Fitting a helical minibinder to Cas2

A tyrosine on a strand of bacterial Cas2, a CRISPR-associated endoribonuclease, offers a binder both a ring to pack against and a hydroxyl for hydrogen bonding. Here a 63-residue minibinder covers it and the surrounding strands with two helices. All structures and outcomes below come from computation, not from experiment.

Target sequence: MFVVISYDITDNKRRTKIHNILKSYGQWVQYSIFECDLTNTQYAKLRHRLSKLIKEDSDSIRFYFLGQCCQGKIERIGGEQPSDDTIFFA

Starting binder: SLEEKKKAVEELRKEFQKAFNLVMDEMMRKLEGKPFEERREAARGIIEVFREKFQELKAEILS

The predicted pose of the binder on its target:
Amino acid sequence: MFVVISYDITDNKRRTKIHNILKSYGQWVQYSIFECDLTNTQYAKLRHRLSKLIKEDSDSIRFYFLGQCCQGKIERIGGEQPSDDTIFFA
Amino acid sequence: SLEEKKKAVEELRKEFQKAFNLVMDEMMRKLEGKPFEERREAARGIIEVFREKFQELKAEILS
Repeated sequence: MFVVISYDITDNKRRTKIHNILKSYGQWVQYSIFECDLTNTQYAKLRHRLSKLIKEDSDSIRFYFLGQCCQGKIERIGGEQPSDDTIFFA
Repeated sequence: SLEEKKKAVEELRKEFQKAFNLVMDEMMRKLEGKPFEERREAARGIIEVFREKFQELKAEILS
């Protein structure tokens, strides 16, 4: 599974722990973004580890599944449902 | 001051993460059902654009 992970963690200590976990599964791209090539078993373990650290009322993690196996799914831990009322361009 | 510049960079980072998520969410919706290669190329493009722009604005703040 090829997955892009974007995380927004409010606490600095918790953010560092999550960053260090993600380094064992994939490559840091920038700031709070990782690219990972995971098996289903690795993803399940990663998601479980992250869910134990996150505070769902203040933190969020998004998993953008780019691969064919997942049909372009987005999975989340924490956060609100996205709104499509604003799009920013670079 | 250096402290004001550090705060401005952190605010920039937070705004970029929000914007990145919105653009990625829209890309995933638009490319639902499309081949993997299209989503991968689009994701790589979005990542590169946000990386370049963030570094540019960060450098302006710190200058």

The tyrosine is target Tyr64, met by Asn21, Met24, Asp25 and Met28 of the binder's first helix. The second helix runs from target Leu66 to Tyr31. Each round makes swaps in the reference, the best binder so far, which changes only when a variant outranks it.

1. What does F20Y/R40Q/R44Y/F50W, spread over both helices, do to the starting design? Result: It ranks far worse, with no reliable pose. Binder Phe20 lay against target Ser6 and Ile33, while the other three positions only grazed the target. An added hydroxyl may suit that packed spot poorly, though any of the swaps could contribute.

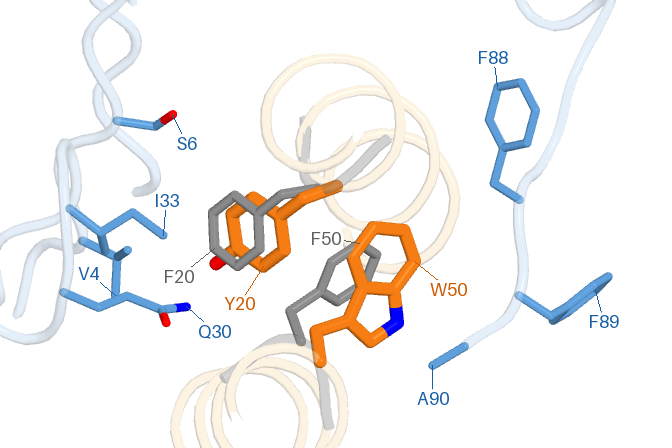
F20Y and F50W laid onto the reference pose, with old side chains gray, new ones orange and target residues, including Val4, Ser6, Gln30 and Ile33, blue. The close-ups each come from a single predicted structure, whose polar contacts are dashed; the text goes by what most predictions agree on, which may be fewer bonds.

2. How does N21K/E26Q in the first helix fare? Result: The variant is a poorer predicted binder and cannot be placed confidently. Binder Asn21 hydrogen-bonded to target Ser6 and Tyr64 beside Arg62, whereas binder Glu26 had no steady partner. Lysine plausibly disrupts those bonds and brings positive charge near the arginine.

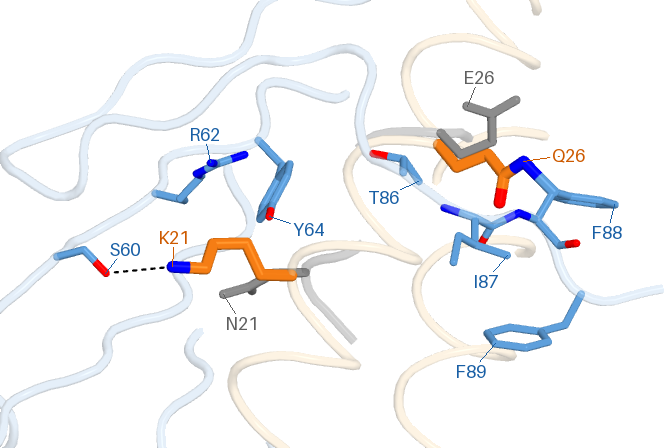
N21K and E26Q, with target Ser60, Arg62 and Tyr64.

3. What follows from P35H/A43G, in the loop and second helix? Result: The ranking is essentially unchanged. Binder position 35 has no lasting contact either way. Glycine gives up most of Ala43's packing on target Leu66, and binder Met24 and Phe36 lose some contacts, apparently at little cost.

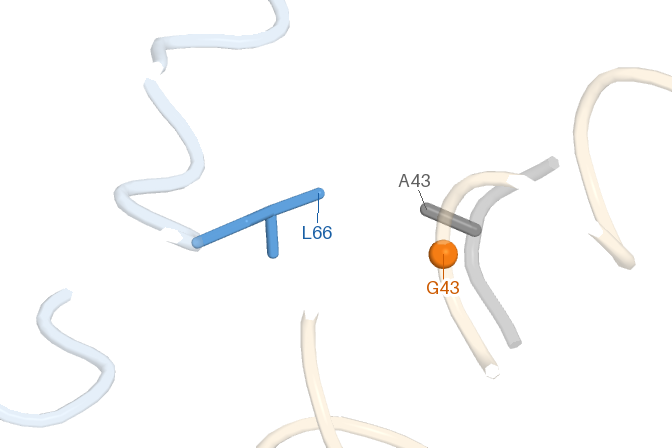
A43G beside target Leu66.

4. How does F36I/R51M in the second helix compare? Result: It underperforms in silico. Binder Phe36 rested on target Phe2, Leu66 and Gly67, and binder Arg51 on target Gln30. The variant has no dependable pose, so the contacts leave the decline unexplained.

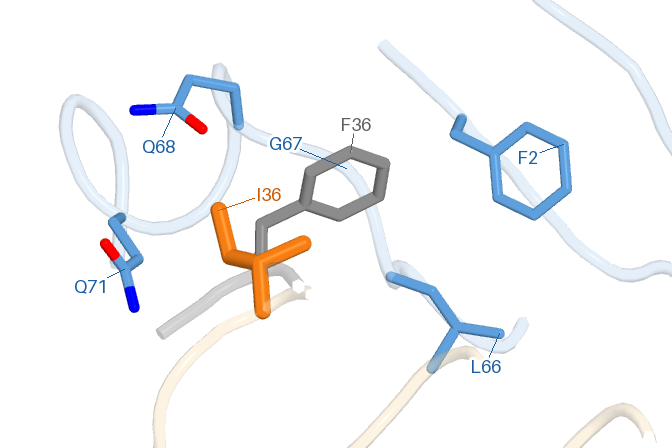
F36I with target Phe2, Leu66 and Gly67.

5. What happens with Q17V/D25I in the first helix? Result: The pair is predicted to impair binding, and the pose becomes uncertain. Binder Gln17 hydrogen-bonded to target Ser6, while binder Asp25 made a salt bridge to target Arg62 and a hydrogen bond to Tyr64. Aliphatic side chains can form none of these, but this round cannot separate the losses.

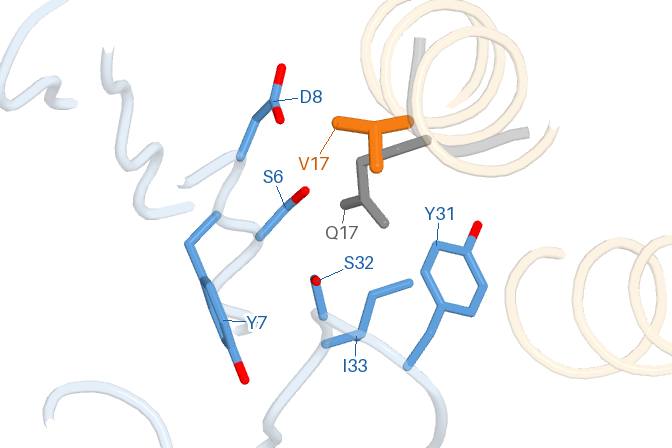
Q17V with target Ser6, Tyr7 and Asp8.

6. Where does M24Y/Q55E, one swap per helix, rank? Result: Far worse, and no convincing pose emerges. Binder Met24 nestled against target Val4 and Tyr64, while binder Gln55 had no regular contact. A rigid ring may not fit where flexible methionine does.

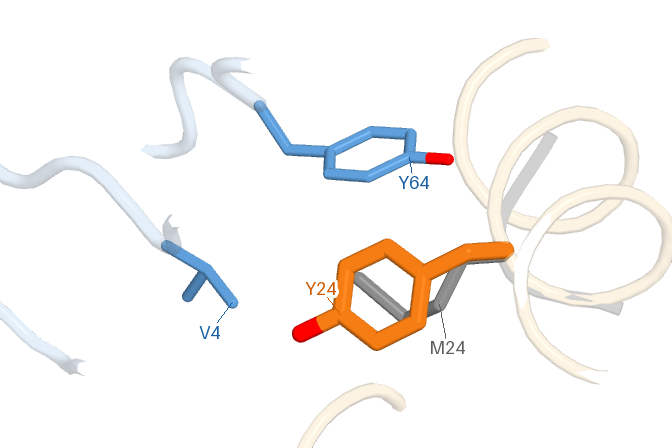
M24Y with target Val4 and Tyr64.

7. What is the effect of R51D/F54I in the second helix? Result: It ranks about level with the reference. Binder Asp51 keeps touching target Gln30 and adds a hydrogen bond, binder Ile54 takes over the packing on target Tyr31, and binder Ile47 reaches target Ile33. Extra contacts need not bring an advantage.

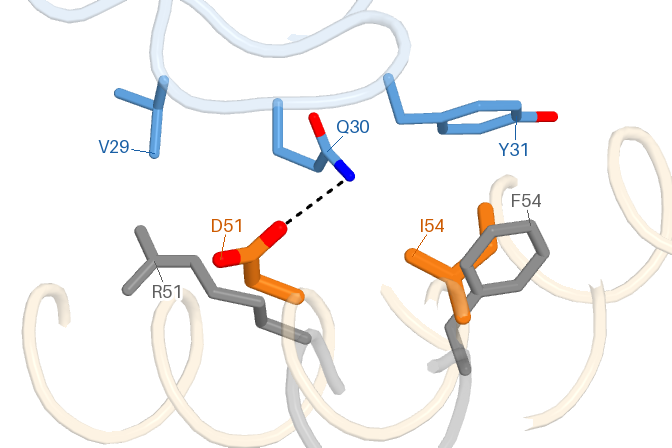
R51D and F54I with target Val29, Gln30 and Tyr31.

8. How does F50Q/R51G in the same stretch perform? Result: It outperforms the reference in silico and replaces it. Binder position 50 now brushes target Tyr31 instead of Gln30, and Gly51 only skims the target where arginine packed on Gln30. Binder Ile47 trades target Val4 for Gln30. Less bulk may let the helix settle differently, though neither swap is tested alone.

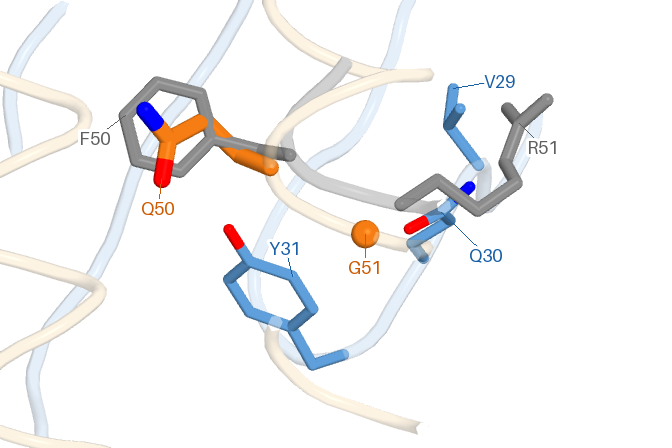
F50Q and R51G with target Val29, Gln30 and Tyr31.

9. What does K14F/M27K do in the first helix? Result: The design ranks worse. Binder Phe14 lies on target Asp8 and Thr10, where lysine made little contact, and binder position 27 loses its faint touch on target Leu66. Despite new contacts elsewhere, binder Met24 and Met28 both lose packing. That loosening, or a nonpolar ring against a carboxylate, may be responsible.

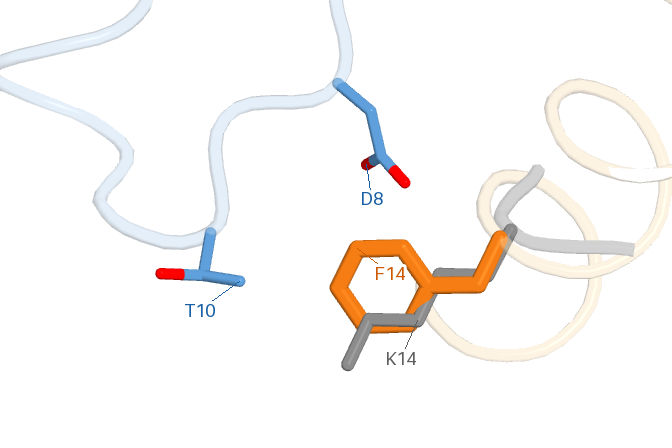
K14F with target Asp8 and Thr10.

10. How does F16S/R40I, one swap per helix, compare? Result: Predicted binding hardly changes. Binder position 16 grazes target Tyr31 either way. Binder Ile40 keeps arginine's contact with target Phe2 and adds Leu66, while binder Phe36 leaves both for target Gln68, so the packing seems merely redistributed.

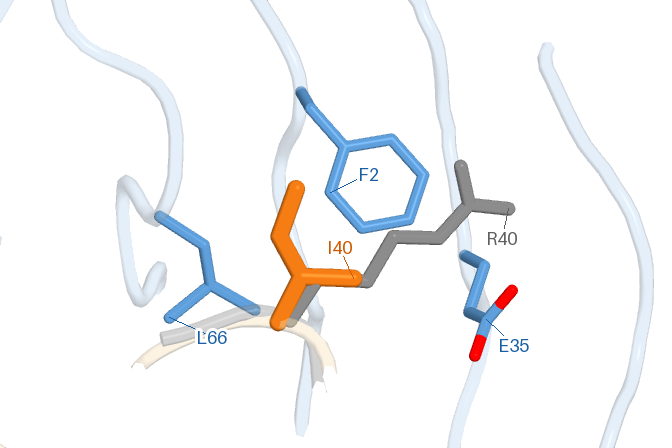
R40I with target Phe2, Glu35 and Leu66.

11. What comes of pairing two earlier swaps as Q17V/R40I? Result: This is a better predicted binder and becomes the reference. Binder Val17 loses glutamine's hydrogen bond to target Ser6 but stays against Tyr7 and Asp8, and binder Ile40 again covers the hydrophobic target pair Phe2 and Leu66. Binder Phe16 and Ile47 gain target Ile33 and Val4, respectively. The Gln17 bond looks dispensable, which casts suspicion on D25I in round 5.

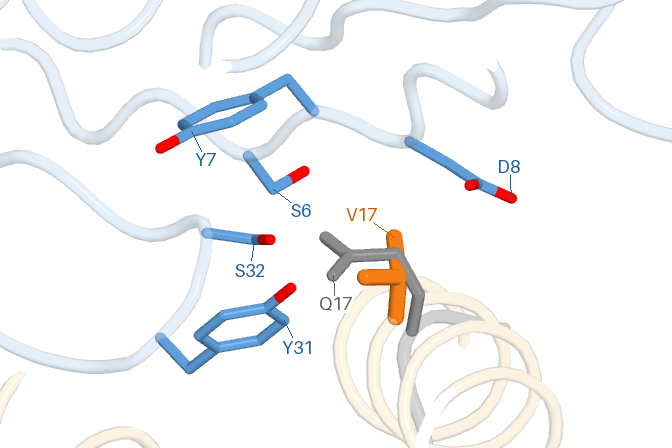
Q17V with target Ser6, Tyr7, Asp8 and Tyr31.

12. How does E10D/K14R/E48R/F54Y, with two swaps per helix, fare? Result: It is predicted to improve binding, and all four swaps carry forward. Binder Arg14 forms a salt bridge with target Asp8, which lysine scarcely touched. Binder Asp10 preserves a salt bridge to target Arg15, binder Tyr54 stays on target Tyr31, and binder position 48 remains without a steady partner. The new charge pair is a plausible cause, but is not isolated.

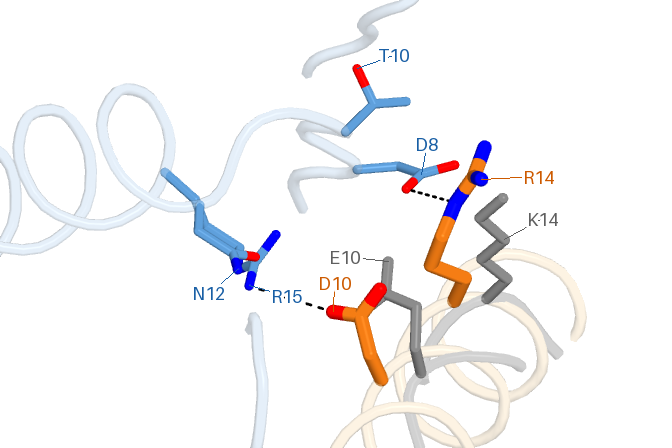
E10D and K14R with target Asp8, Thr10, Asn12 and Arg15.

13. What does M28V/R39E, one swap per helix, bring? Result: A far poorer predicted binder, with no trustworthy pose. Binder Met28 reached target Tyr64, Leu66, Gly72 and Ile74, and binder Arg39 hydrogen-bonded to the target backbone at Leu66 and Gly67. Valine is probably too short for that patch, and glutamate cannot donate arginine's hydrogen bonds.

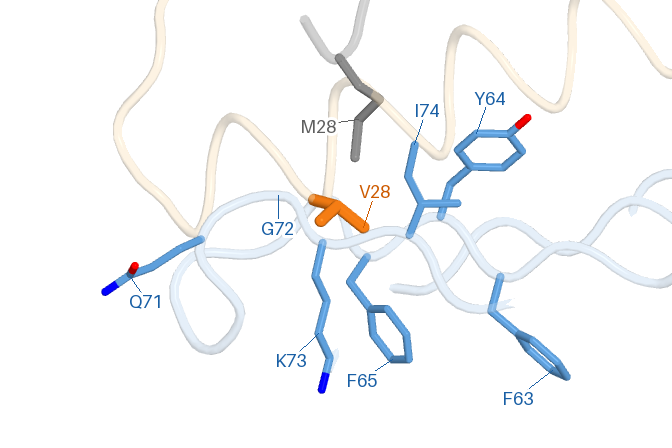
M28V laid onto the reference pose, with target Tyr64, Gly72 and Ile74.

14. Where does N21W/Y54M, again on both helices, land? Result: It ranks worse. Binder Trp21 touches more of the target and retains the Ser6 bond and the backbone bond with Tyr64, but lacks asparagine's other hydrogen bond to Tyr64. Binder Met54 still meets target Tyr31, while binder Phe16 and Val17 lose it. Precise fit may matter more here than size.

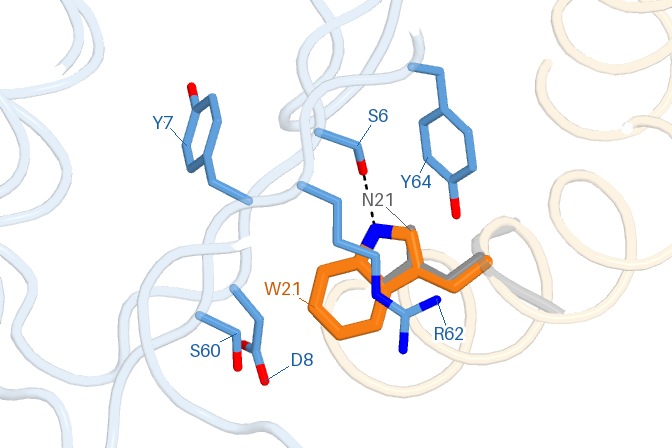
N21W with target Ser6, Asp8, Arg62 and Tyr64.

15. What about K34R/F36A, in the loop and second helix? Result: It performs much like the reference in silico. Binder position 34 still has no stable contact, and binder Ala36 meets target Gly67 and Gln68 as phenylalanine did, suggesting that this reference does not need the ring.

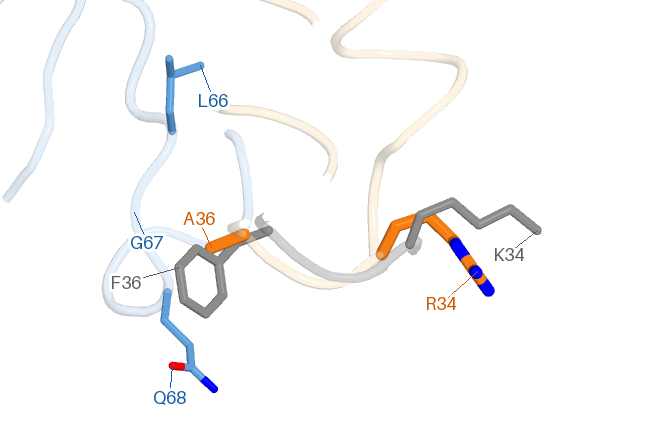
K34R and F36A with target Leu66, Gly67 and Gln68.

16. How does M24F/Y54D, one swap per helix, perform? Result: It underperforms by a wide margin in silico. Binder Phe24 adds target Val4 and Leu66 to methionine's Tyr64 contact, but binder Phe20 loses Val4. Binder Asp54 remains on target Tyr31, which binder Val17 leaves. The new ring may crowd its neighbours, and a carboxylate is probably a poor partner for an aromatic face.

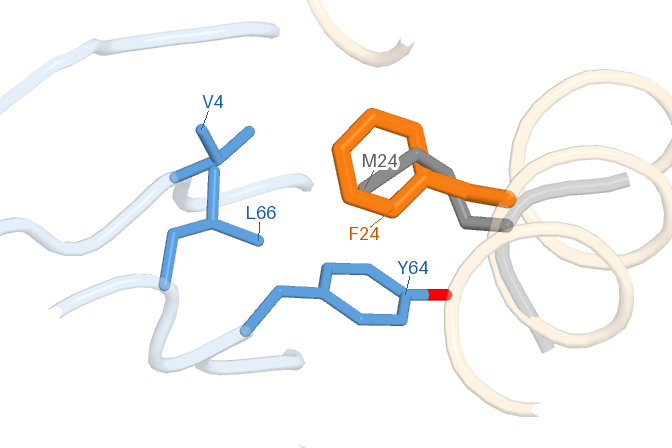
M24F with target Val4, Tyr64 and Leu66.

17. What follows from L2S/R14E/F36L/Q50F across both helices? Result: The set is predicted to impair binding greatly. Binder Glu14 puts a negative charge beside target Asp8 in place of the salt bridge, making repulsion a likely contributor. Binder position 2 has no steady contact, binder Leu36 trades target Gln68 for Leu66, and binder Phe50 grazes target Tyr31 while restoring bulk removed in round 8.

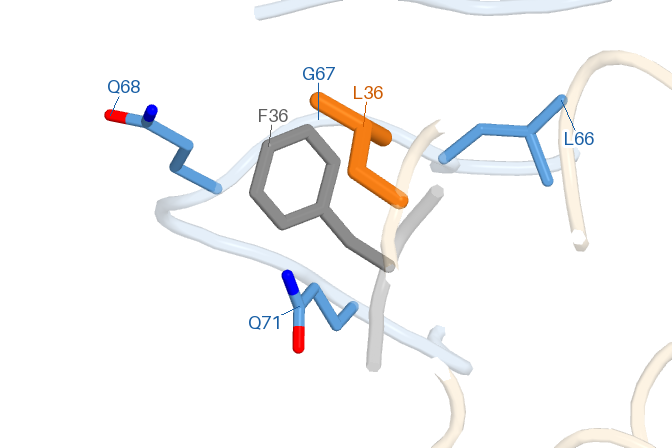
F36L with target Leu66, Gly67 and Gln68.

18. How does F16H/F36A, one swap per helix, compare? Result: The two designs rank about equally. Binder His16 exchanges packing on target Tyr31 for a hydrogen bond to Gln30, perhaps an even trade, and binder Ala36 again holds target Gly67 and Gln68.

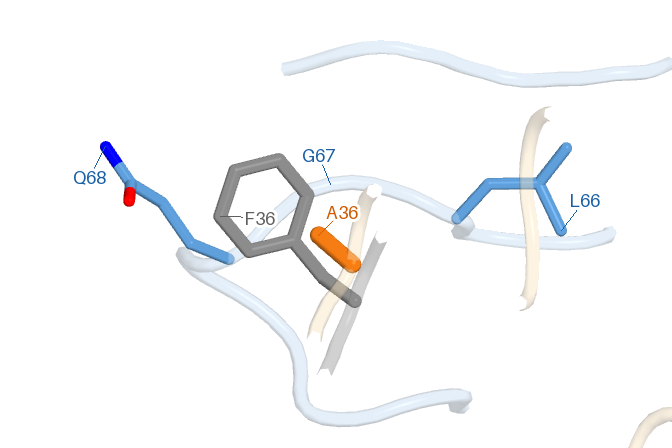
F36A with target Leu66, Gly67 and Gln68.

19. What does D10V/V17S/M24Q/M28N do along the first helix? Result: It ranks far worse and cannot be positioned reliably. Valine cannot keep binder Asp10's salt bridge to target Arg15. The other swaps put polar groups where the binder packed on target Tyr31, Tyr64, Leu66 and Ile74, probably eroding its hydrophobic face.

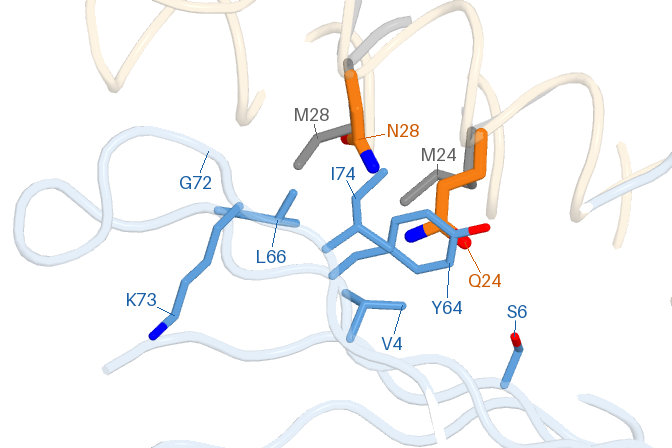
M24Q and M28N laid onto the reference pose, with target Val4, Tyr64, Leu66 and Ile74.

The best design is the reference from round 12. It carries E10D/K14R/Q17V/R40I/E48R/F50Q/R51G/F54Y, ranks far better than the start and has a confidently predicted interface.

Final binder: SLEEKKKAVDELRREFVKAFNLVMDEMMRKLEGKPFEERIEAARGIIRVQGEKYQELKAEILS

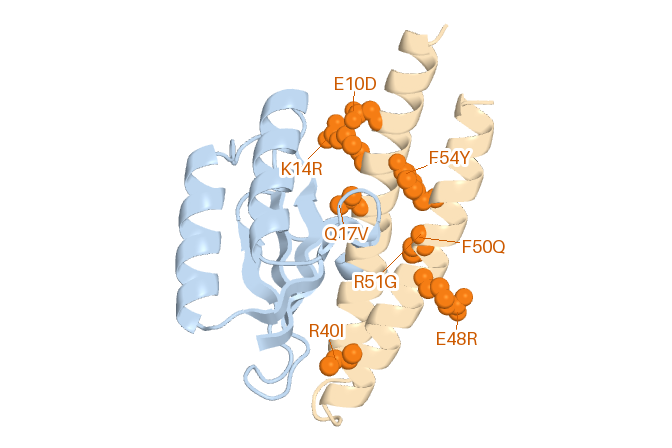
The final complex, with the target pale blue, the binder pale orange and side chains that differ from the start as orange spheres.

Since swaps always came in groups, the preferences of single positions are inferences. The predictions favor a hydrophobic binder face, with Phe20 and Ile47 over target Val4 and Ile33, and flexible methionines at binder positions 24 and 28 against target Tyr64. At its edges, binder Ile40 covers target Phe2 and Leu66, and binder Val17 and Tyr54 meet target Tyr31.

Around that face they favor matched polar partners: binder Asn21 for target Ser6 and Tyr64, acids at binder positions 10 and 25 for target Arg15 and Arg62, and arginines at binder positions 14 and 39 for target Asp8 and the backbone of Leu66 and Gly67. In the final model, binder Arg44 and Gln55 also pair with target Glu35 and Gln30. Reduced bulk is favored at binder positions 50 and 51, while 16 tolerates serine or histidine and 36 tolerates alanine.

The predictions disfavor binders with rings at 24, polar replacements for the methionines, a shortened side chain at 28, a large one at 21, loss of the acid at 25, or negative charge at 14, 39 or 54.